Mutating a nanobody against a Deinococcus DUF5666 protein

The target was a DUF5666 domain-containing protein from Deinococcus, and the site lay across its beta strands and neighbouring loops. All structures and binding outcomes described here were computed, not measured.

Target sequence: MLCAALLALSPVAQASTPQPITLKLLREGVLLSGTLKLSRSDELLGVWSSAGRARLMRCEPRCKVVSSLPVPGTLTVGPDARARVVLGGTFKVGQRVGLVFRLKNSQILSVQAVVTR

Starting nanobody sequence: QVQLQESGGGLVQAGGSLRLSCAASGSTFKFNLMGWYRQAPGKQRELVAHSIGPDDIDYADSVKGRFTISRDNAKNTVYLQMNSLKPEDTAVYYCNALRLSDSDKNQRYWGQGTQVTVSS

The two are predicted to dock like this:
Amino acid sequence: MLCAALLALSPVAQASTPQPITLKLLREGVLLSGTLKLSRSDELLGVWSSAGRARLMRCEPRCKVVSSLPVPGTLTVGPDARARVVLGGTFKVGQRVGLVFRLKNSQILSVQAVVTR
Amino acid sequence: QVQLQESGGGLVQAGGSLRLSCAASGSTFKFNLMGWYRQAPGKQRELVAHSIGPDDIDYADSVKGRFTISRDNAKNTVYLQMNSLKPEDTAVYYCNALRLSDSDKNQRYWGQGTQVTVSS
């Protein structure tokens, strides 16, 4: 009885909730915008597309390039956030871009994102 | 069907070297990322090294300076040169490949693994 109930209630613990990451168009690249939500705290070590590696930045209030960004359960990135992720290259509005996130403890996460204005 | 097949594992004395190979078959496309993970008994699978291209290489801190990843994209093959091996490197080593897609789902593939045992 309890074993059947536990099996019904024990889905994989990692909440792979689709997080709508979008890419805001810049002059020479794109800025990631959205929220990375993890089931436990981790550290973002890098982001890649087929176009190359992104720069990770922390803005407090001046921005500086960093080697990693803490993810204390949640990391918000974007034009109004303290954490920013910038991918160089040529993009256009509506383009889909596959992304790889390198996380210290969760290893690799991949998503697709759409370029917006 | 995409299949990843590891080879080159075995038993080696501490301080020795091994070279792992992983060939991908059943695919006409190239992978954006190829890499190596390992899993020791009773531990979680951990990243060893990955390559998104010739210049974008990432290593676990525990293997940095001792292990070298390389790729032959014409053969859809990734290699791991393991030098100065330690007993702590004993694990099953898994090949991993990722295809990023701008139109479909991203696809991640795993090999069946090859055992590496480092004796003291």
């Amino acid at each position: 009885m309890l074993c059947a109930a536990l099996l019904a209630l024990s889905p994989v613990a990692q909440a792979s909730t689709p997080q709508p990451i979008t890419l805001k168009l810049l002059r020479e690249g794109v800025l990631l915008s959205g929220t990375l939500k993890l089931s436990r705290s981790d550290e973002l070590l890098g982001v890649w597309s087929s176009a190359g590696r992104a720069r990770l930045m922390r803005c407090e209030p001046r921005c500086k390039v960093v080697s990693s960004l803490p993810v204390p359960g949640t990391l918000t990135v974007g034009p109004d956030a303290r954490a920013r992720v910038v991918l160089g290259g040529t993009f256009k509005v509506g383009q889909r871009v596959g992304l790889v996130f390198r996380l210290k403890n969760s290893q690799i996460l991949s998503v697709q994102a759409v370029v917006t204005r | 069907q995409v299949q990843l097949q590891e080879s080159g594992g075995g038993l080696v004395q501490a301080g020795g070297s091994l070279r792992l190979s992983c060939a991908a078959s059943g695919s006409t496309f190239k992978f954006n990322l190829m890499g190596w993970y390992r899993q020791a008994p009773g531990k979680q699978r951990e990243l060893v090294a990955h390559s998104i291209g010739p210049d974008d290489i990432d290593y676990a801190d525990s293997v940095k300076g001792r292990f070298t990843i390389s790729r032959d994209n014409a053969k859809n093959t990734v290699y791991l040169q393991m030098n100065s091996l330690k007993p702590e490197d004993t694990a099953v080593y898994y090949c991993n490949a990722l295809r990023l897609s701008d139109s479909d789902k991203n696809q991640r593939y795993w090999g069946q693994g090859t055992q590496v045992t480092v004796s003291s």

Numbering is sequential along each chain. Initially, the nanobody's CDR2 loop met target Trp48 and Arg102, while CDR3 reached the target strands carrying Gly98 to Val100 and Ile108 to Gln112. Each mutant was built from, and compared with, the best design so far, called the incumbent.

1. P54D, in CDR2, ranked better and became the incumbent. Neither proline nor aspartate kept a stable contact with the target, so contacts did not explain the gain. Removing proline may have relaxed the loop's backbone.

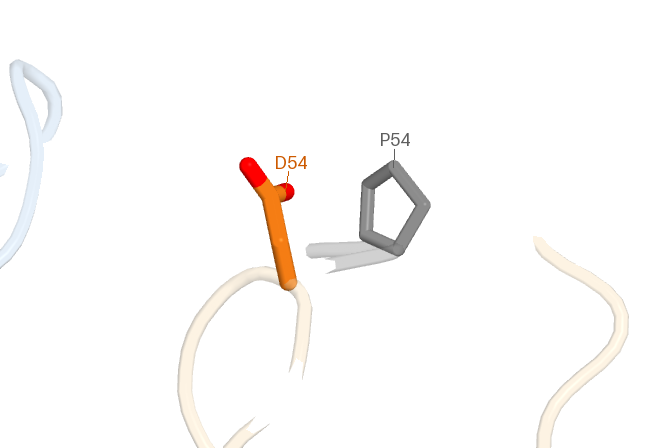
P54D, with no target residue near enough to draw; close-ups show old side chains gray, new ones orange and target residues blue. Here and below, any dashes link polar atoms that lie close in one sampled model; the description keeps to bonds found in a majority of the models.

2. L100H, in CDR3, ranked far worse. Leucine had nestled against target Ser49, Gly98, Leu99 and Val100, whereas the mutant could not be placed reliably. A polar ring probably suited this largely nonpolar patch poorly.

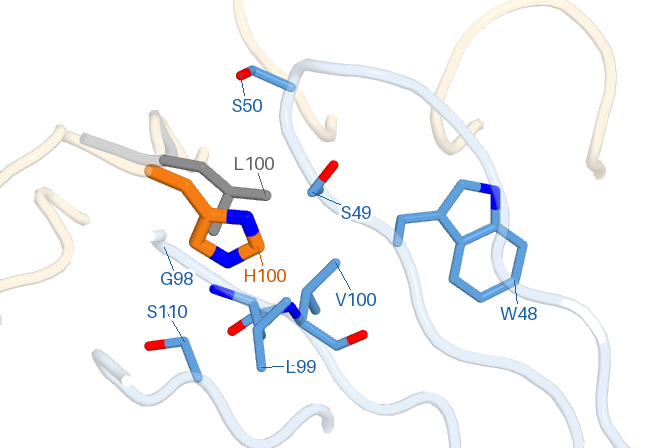
L100H laid onto the incumbent's pose, near target Ser49, Gly98, Leu99 and Val100.

3. I52A in CDR2 with L100A in CDR3 was expected to reduce affinity. Binder position 52 kept target Trp48 but lost Arg102, and position 100 retained only target Ser49. The pose shifted, taking binder Asp56 off target Trp48 and bringing binder Leu33 against it. Either truncation could have caused the decline.

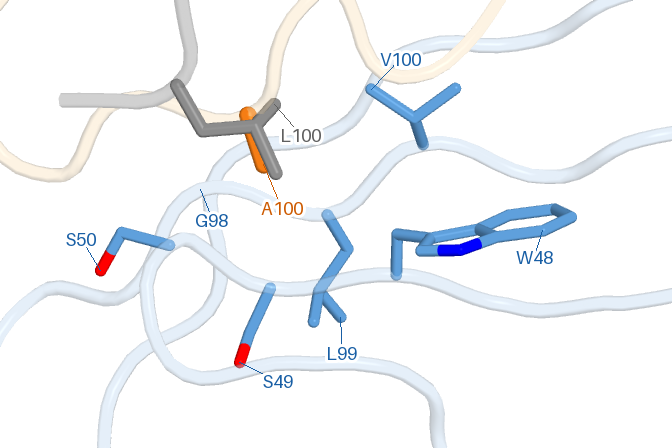
L100A beside target Ser49, Gly98, Leu99 and Val100.

4. G53T, in CDR2, ranked lower. Glycine had made no lasting contact, and threonine only grazed target Trp48. The loop may have relied on backbone angles that glycine adopts more easily.

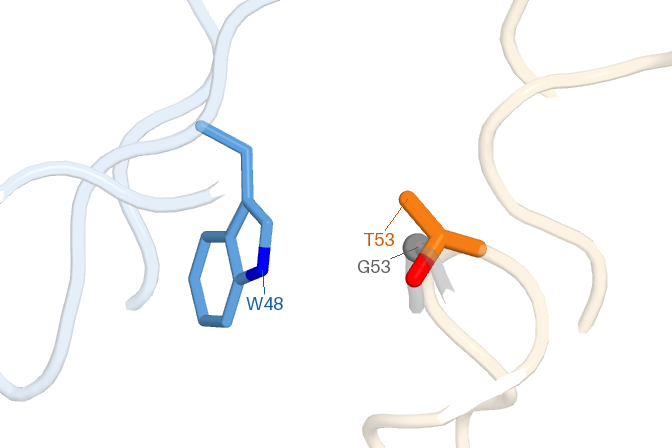
G53T beside target Trp48.

5. The CDR3 mutation L100T was expected to hurt greatly. Of the target patch that leucine had covered, threonine reached only Gly98. Its shorter, more polar side chain apparently could not replace leucine's packing.

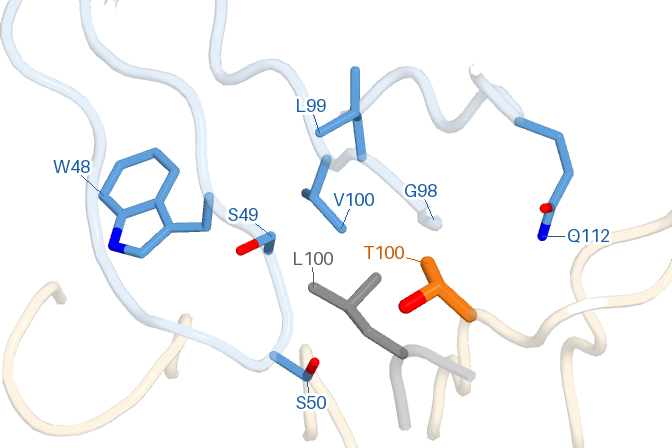
L100T with target Ser49, Gly98, Leu99 and Val100.

6. G53D in CDR2 with D102S in CDR3 ranked worse. Binder Asp53 merely brushed target Trp48 and Gly52, while Ser102 gave up the binder's hydrogen bond from that position to the target Gly98 backbone. Binder Asp56 also lost its hydrogen bond to target Trp48. The mutations' effects could not be separated.

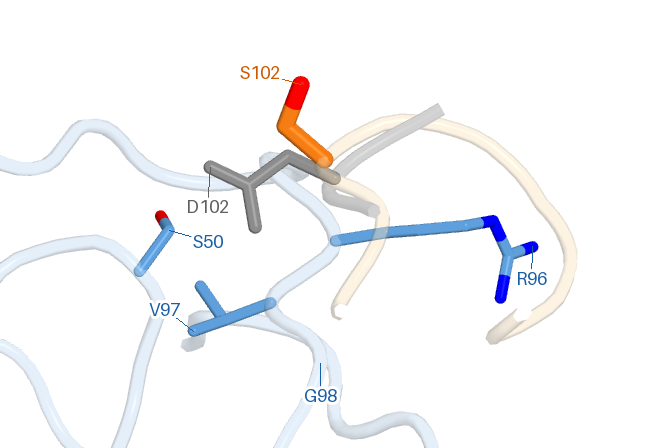
D102S near target Arg96, Val97 and Gly98.

7. D102W, in CDR3, ranked far lower. Tryptophan lost aspartate's hydrogen bond to the target Gly98 backbone and only skimmed target Arg96 and Gln112. A compact hydrogen-bond acceptor seemed to fit here better than a bulky ring.

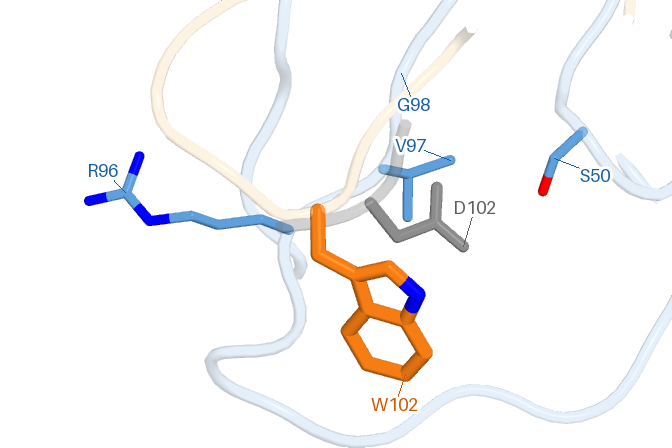
D102W near target Ser50, Arg96 and Gly98.

8. R108N, in CDR3, left the ranking essentially unchanged and was not kept. Arginine had touched target Ile108 only lightly in the incumbent, and asparagine made no persistent contact, so there was probably little to lose. Elsewhere, binder Gln44 came to rest on target Val12.

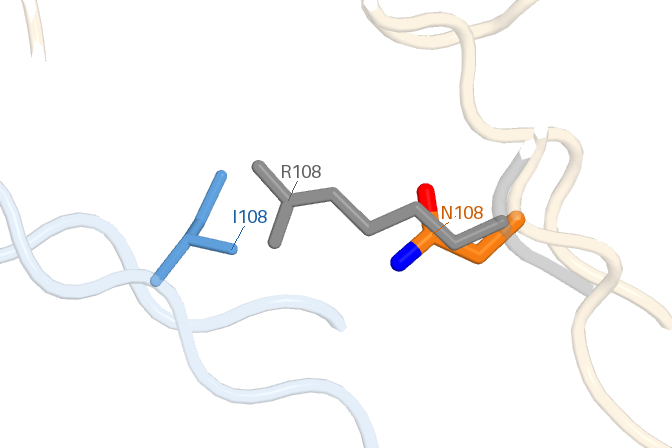
R108N beside target Ile108.

9. Together, the CDR3 mutations S101D and N106Q were expected to reduce affinity sharply. The binder Ser101 backbone had hydrogen-bonded to target Gly98 and Gln112, while binder Asn106 had lain against target Ser110 and bonded to Val111 and Gln112. No dependable pose emerged. Added charge or added length may have upset this network.

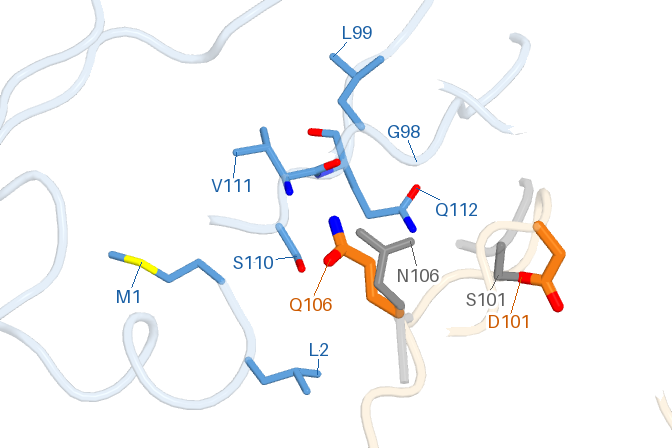
S101D and N106Q with target Gly98, Ser110, Val111 and Gln112.

10. L100S, in CDR3, ranked far worse. Like threonine, serine contacted only target Gly98. Hydrogen bonds from binder Asp102 and Asp104 to target Gly98 and Gln112, respectively, also vanished, suggesting that leucine helped seat the neighbouring loop.

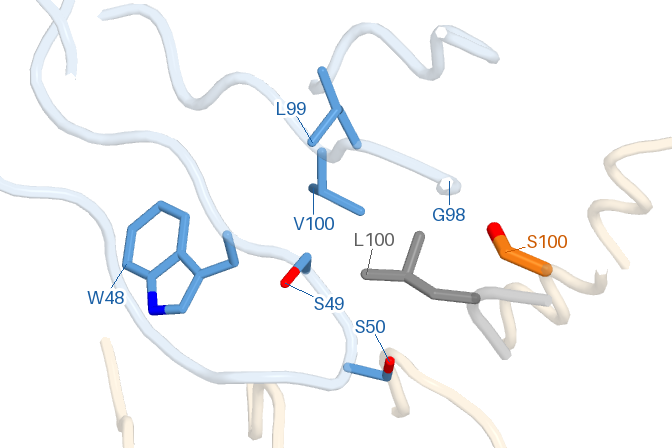
L100S beside target Ser49, Gly98, Leu99 and Val100.

11. N106A, in CDR3, was expected to hurt severely. Alanine removed the amide that could bond to target Gln112 and the Val111 backbone, and the mutant's placement was uncertain. Those hydrogen bonds probably helped anchor the loop.

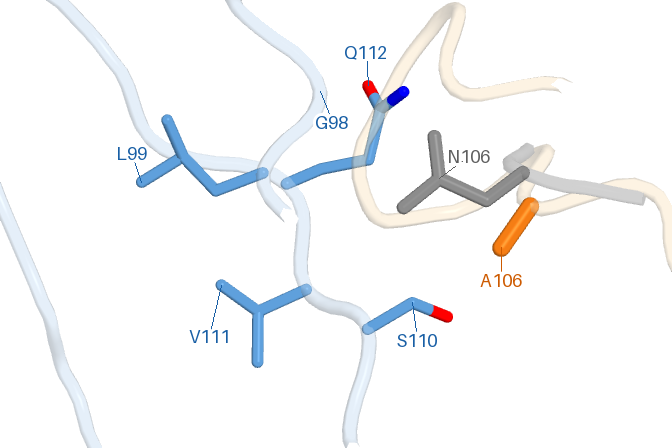
N106A laid onto the incumbent's pose, near target Ser110, Val111 and Gln112.

12. D56Y in CDR2 with R108L in CDR3 was expected to enhance affinity, and both joined P54D in the incumbent. Tyrosine surrendered aspartate's hydrogen bond to target Trp48 and salt bridge to target Arg53 but still packed against both, plausibly because an aromatic ring pairs well with their flat groups. Binder Leu108 had no stable contact. Binder His50 and Asn106 gained hydrogen bonds to target Arg102 and Ser110, respectively. Neither mutation could be credited alone.

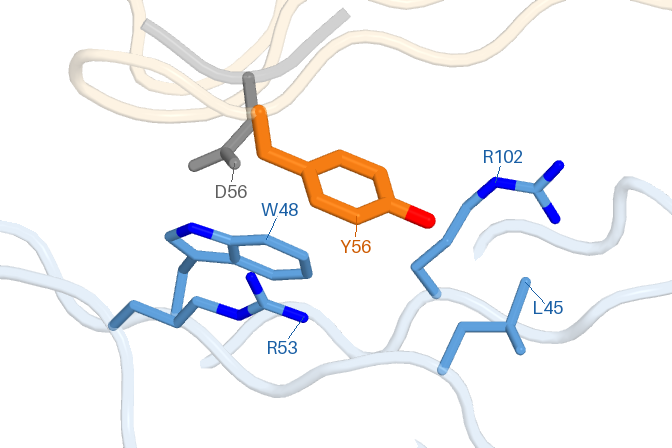
D56Y among target Leu45, Trp48, Arg53 and Arg102.

13. L108N, in CDR3, ranked lower than the new incumbent. Asparagine scarcely reached target Val12, and the newly gained hydrogen bonds of binder His50 and Asn106 disappeared. Leucine may therefore have contributed indirectly, through the shape of the loop.

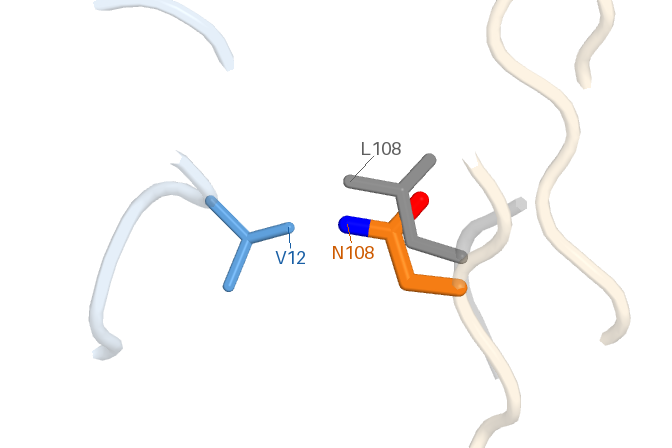
L108N beside target Val12.

14. The CDR2 mutation I52Y was expected to hurt. Tyrosine lay against target Trp48 and Arg102 as isoleucine had, but binder His50 lost its hydrogen bond to that arginine, perhaps through crowding. New framework contacts with target Pro11, Val12 and Ile108 apparently did not compensate.

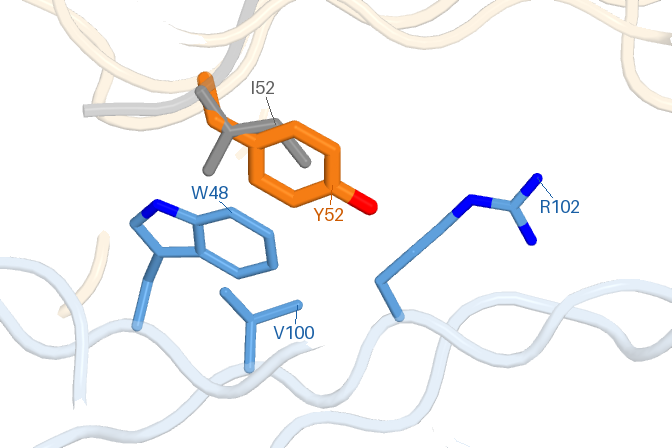
I52Y with target Trp48, Val100 and Arg102.

15. Y56S, in CDR2, ranked worse. Serine still met target Trp48 and added a hydrogen bond to target Arg102, but no longer packed against target Arg53. A broad ring seemed more useful here than a small polar group.

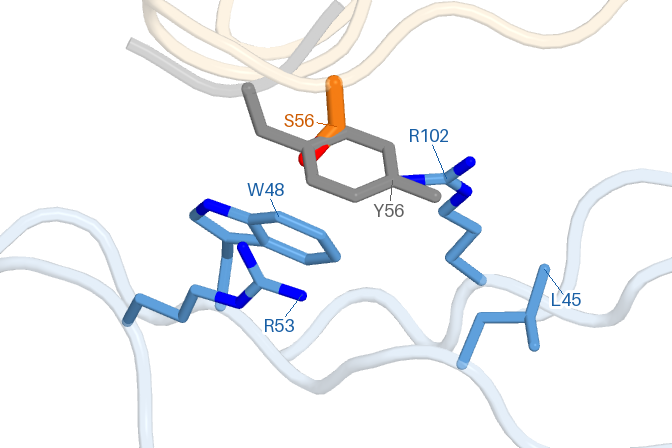
Y56S among target Leu45, Trp48, Arg53 and Arg102.

16. L33V in CDR1 with I52Y in CDR2 ranked about level with the incumbent, which stayed. Valine kept leucine's contact with target Ile108 and added target Val100. Binder His50 again lost its hydrogen bond, but binder Tyr37 and Tyr56 formed new ones to the target Ile108 backbone and Arg53, respectively. Since I52Y alone had ranked worse, L33V appeared to offset its cost.

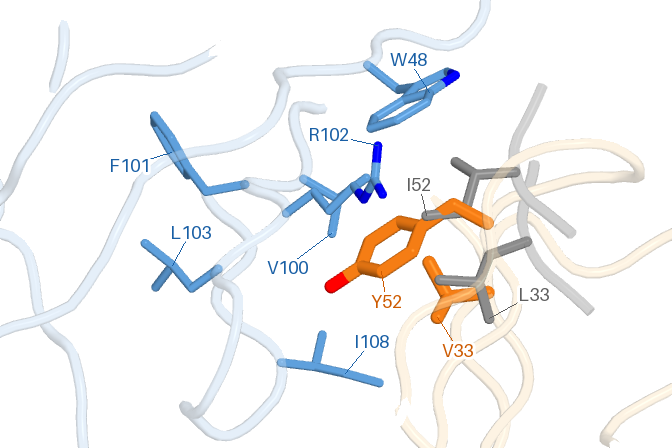
L33V and I52Y with target Trp48, Val100, Arg102 and Ile108.

17. Combining L100H and L108N in CDR3 was expected to reduce affinity greatly. Histidine contacted target Gly98 and Leu99 but not Ser49 or Val100, and asparagine only grazed target Gln14. Binder His50, Asp102 and Asp104 lost hydrogen bonds, although Asp104 gained a salt bridge to target Arg96. Each mutation had also ranked lower alone, L100H much more so.

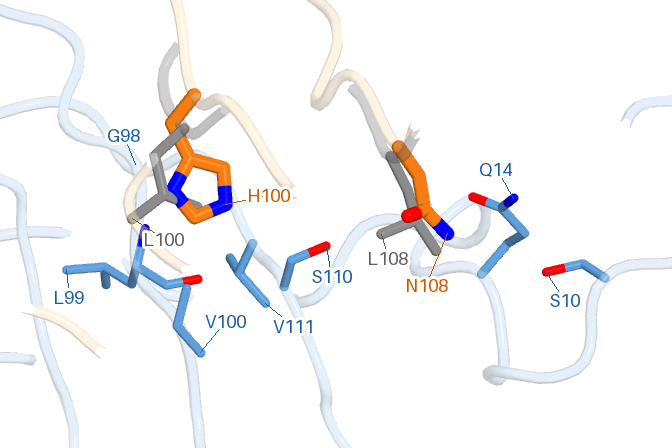
L100H and L108N near target Gln14, Gly98 and Leu99, with the incumbent laid onto the new pose.

The best design was mutant 12, carrying P54D, D56Y and R108L. It ranked far higher than the starting nanobody, and its interface was predicted with confidence.

Final sequence: QVQLQESGGGLVQAGGSLRLSCAASGSTFKFNLMGWYRQAPGKQRELVAHSIGDDYIDYADSVKGRFTISRDNAKNTVYLQMNSLKPEDTAVYYCNALRLSDSDKNQLYWGQGTQVTVSS

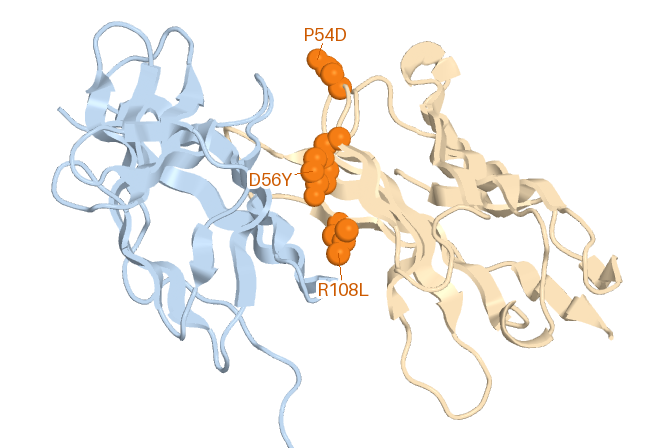
The final complex, with the target pale blue, the binder pale orange and the side chains from P54D, D56Y and R108L as orange spheres.

Against this target, the predictions favored a CDR3 combining nonpolar packing with hydrogen bonds along the strands. Binder Leu100 covered target Ser49 and Gly98 to Val100, binder Asp102 bonded to the target Gly98 backbone, and binder Asn106 engaged target Ser110 and Val111. The binder backbone at positions 101 and 104 held target Gln112.

In CDR2, the favored arrangement put an aromatic Tyr56 against target Trp48 and Arg53, with the binder's aliphatic Ile52, polar His50 and acidic Asp58 around target Arg102. Away from direct contact, the predictions favored binder Gly53, Asp54 and probably Leu108. They argued against small or polar side chains at binder position 100, bulk at 102, losing the amide at 106, serine at 56, and tyrosine at 52 without valine at 33.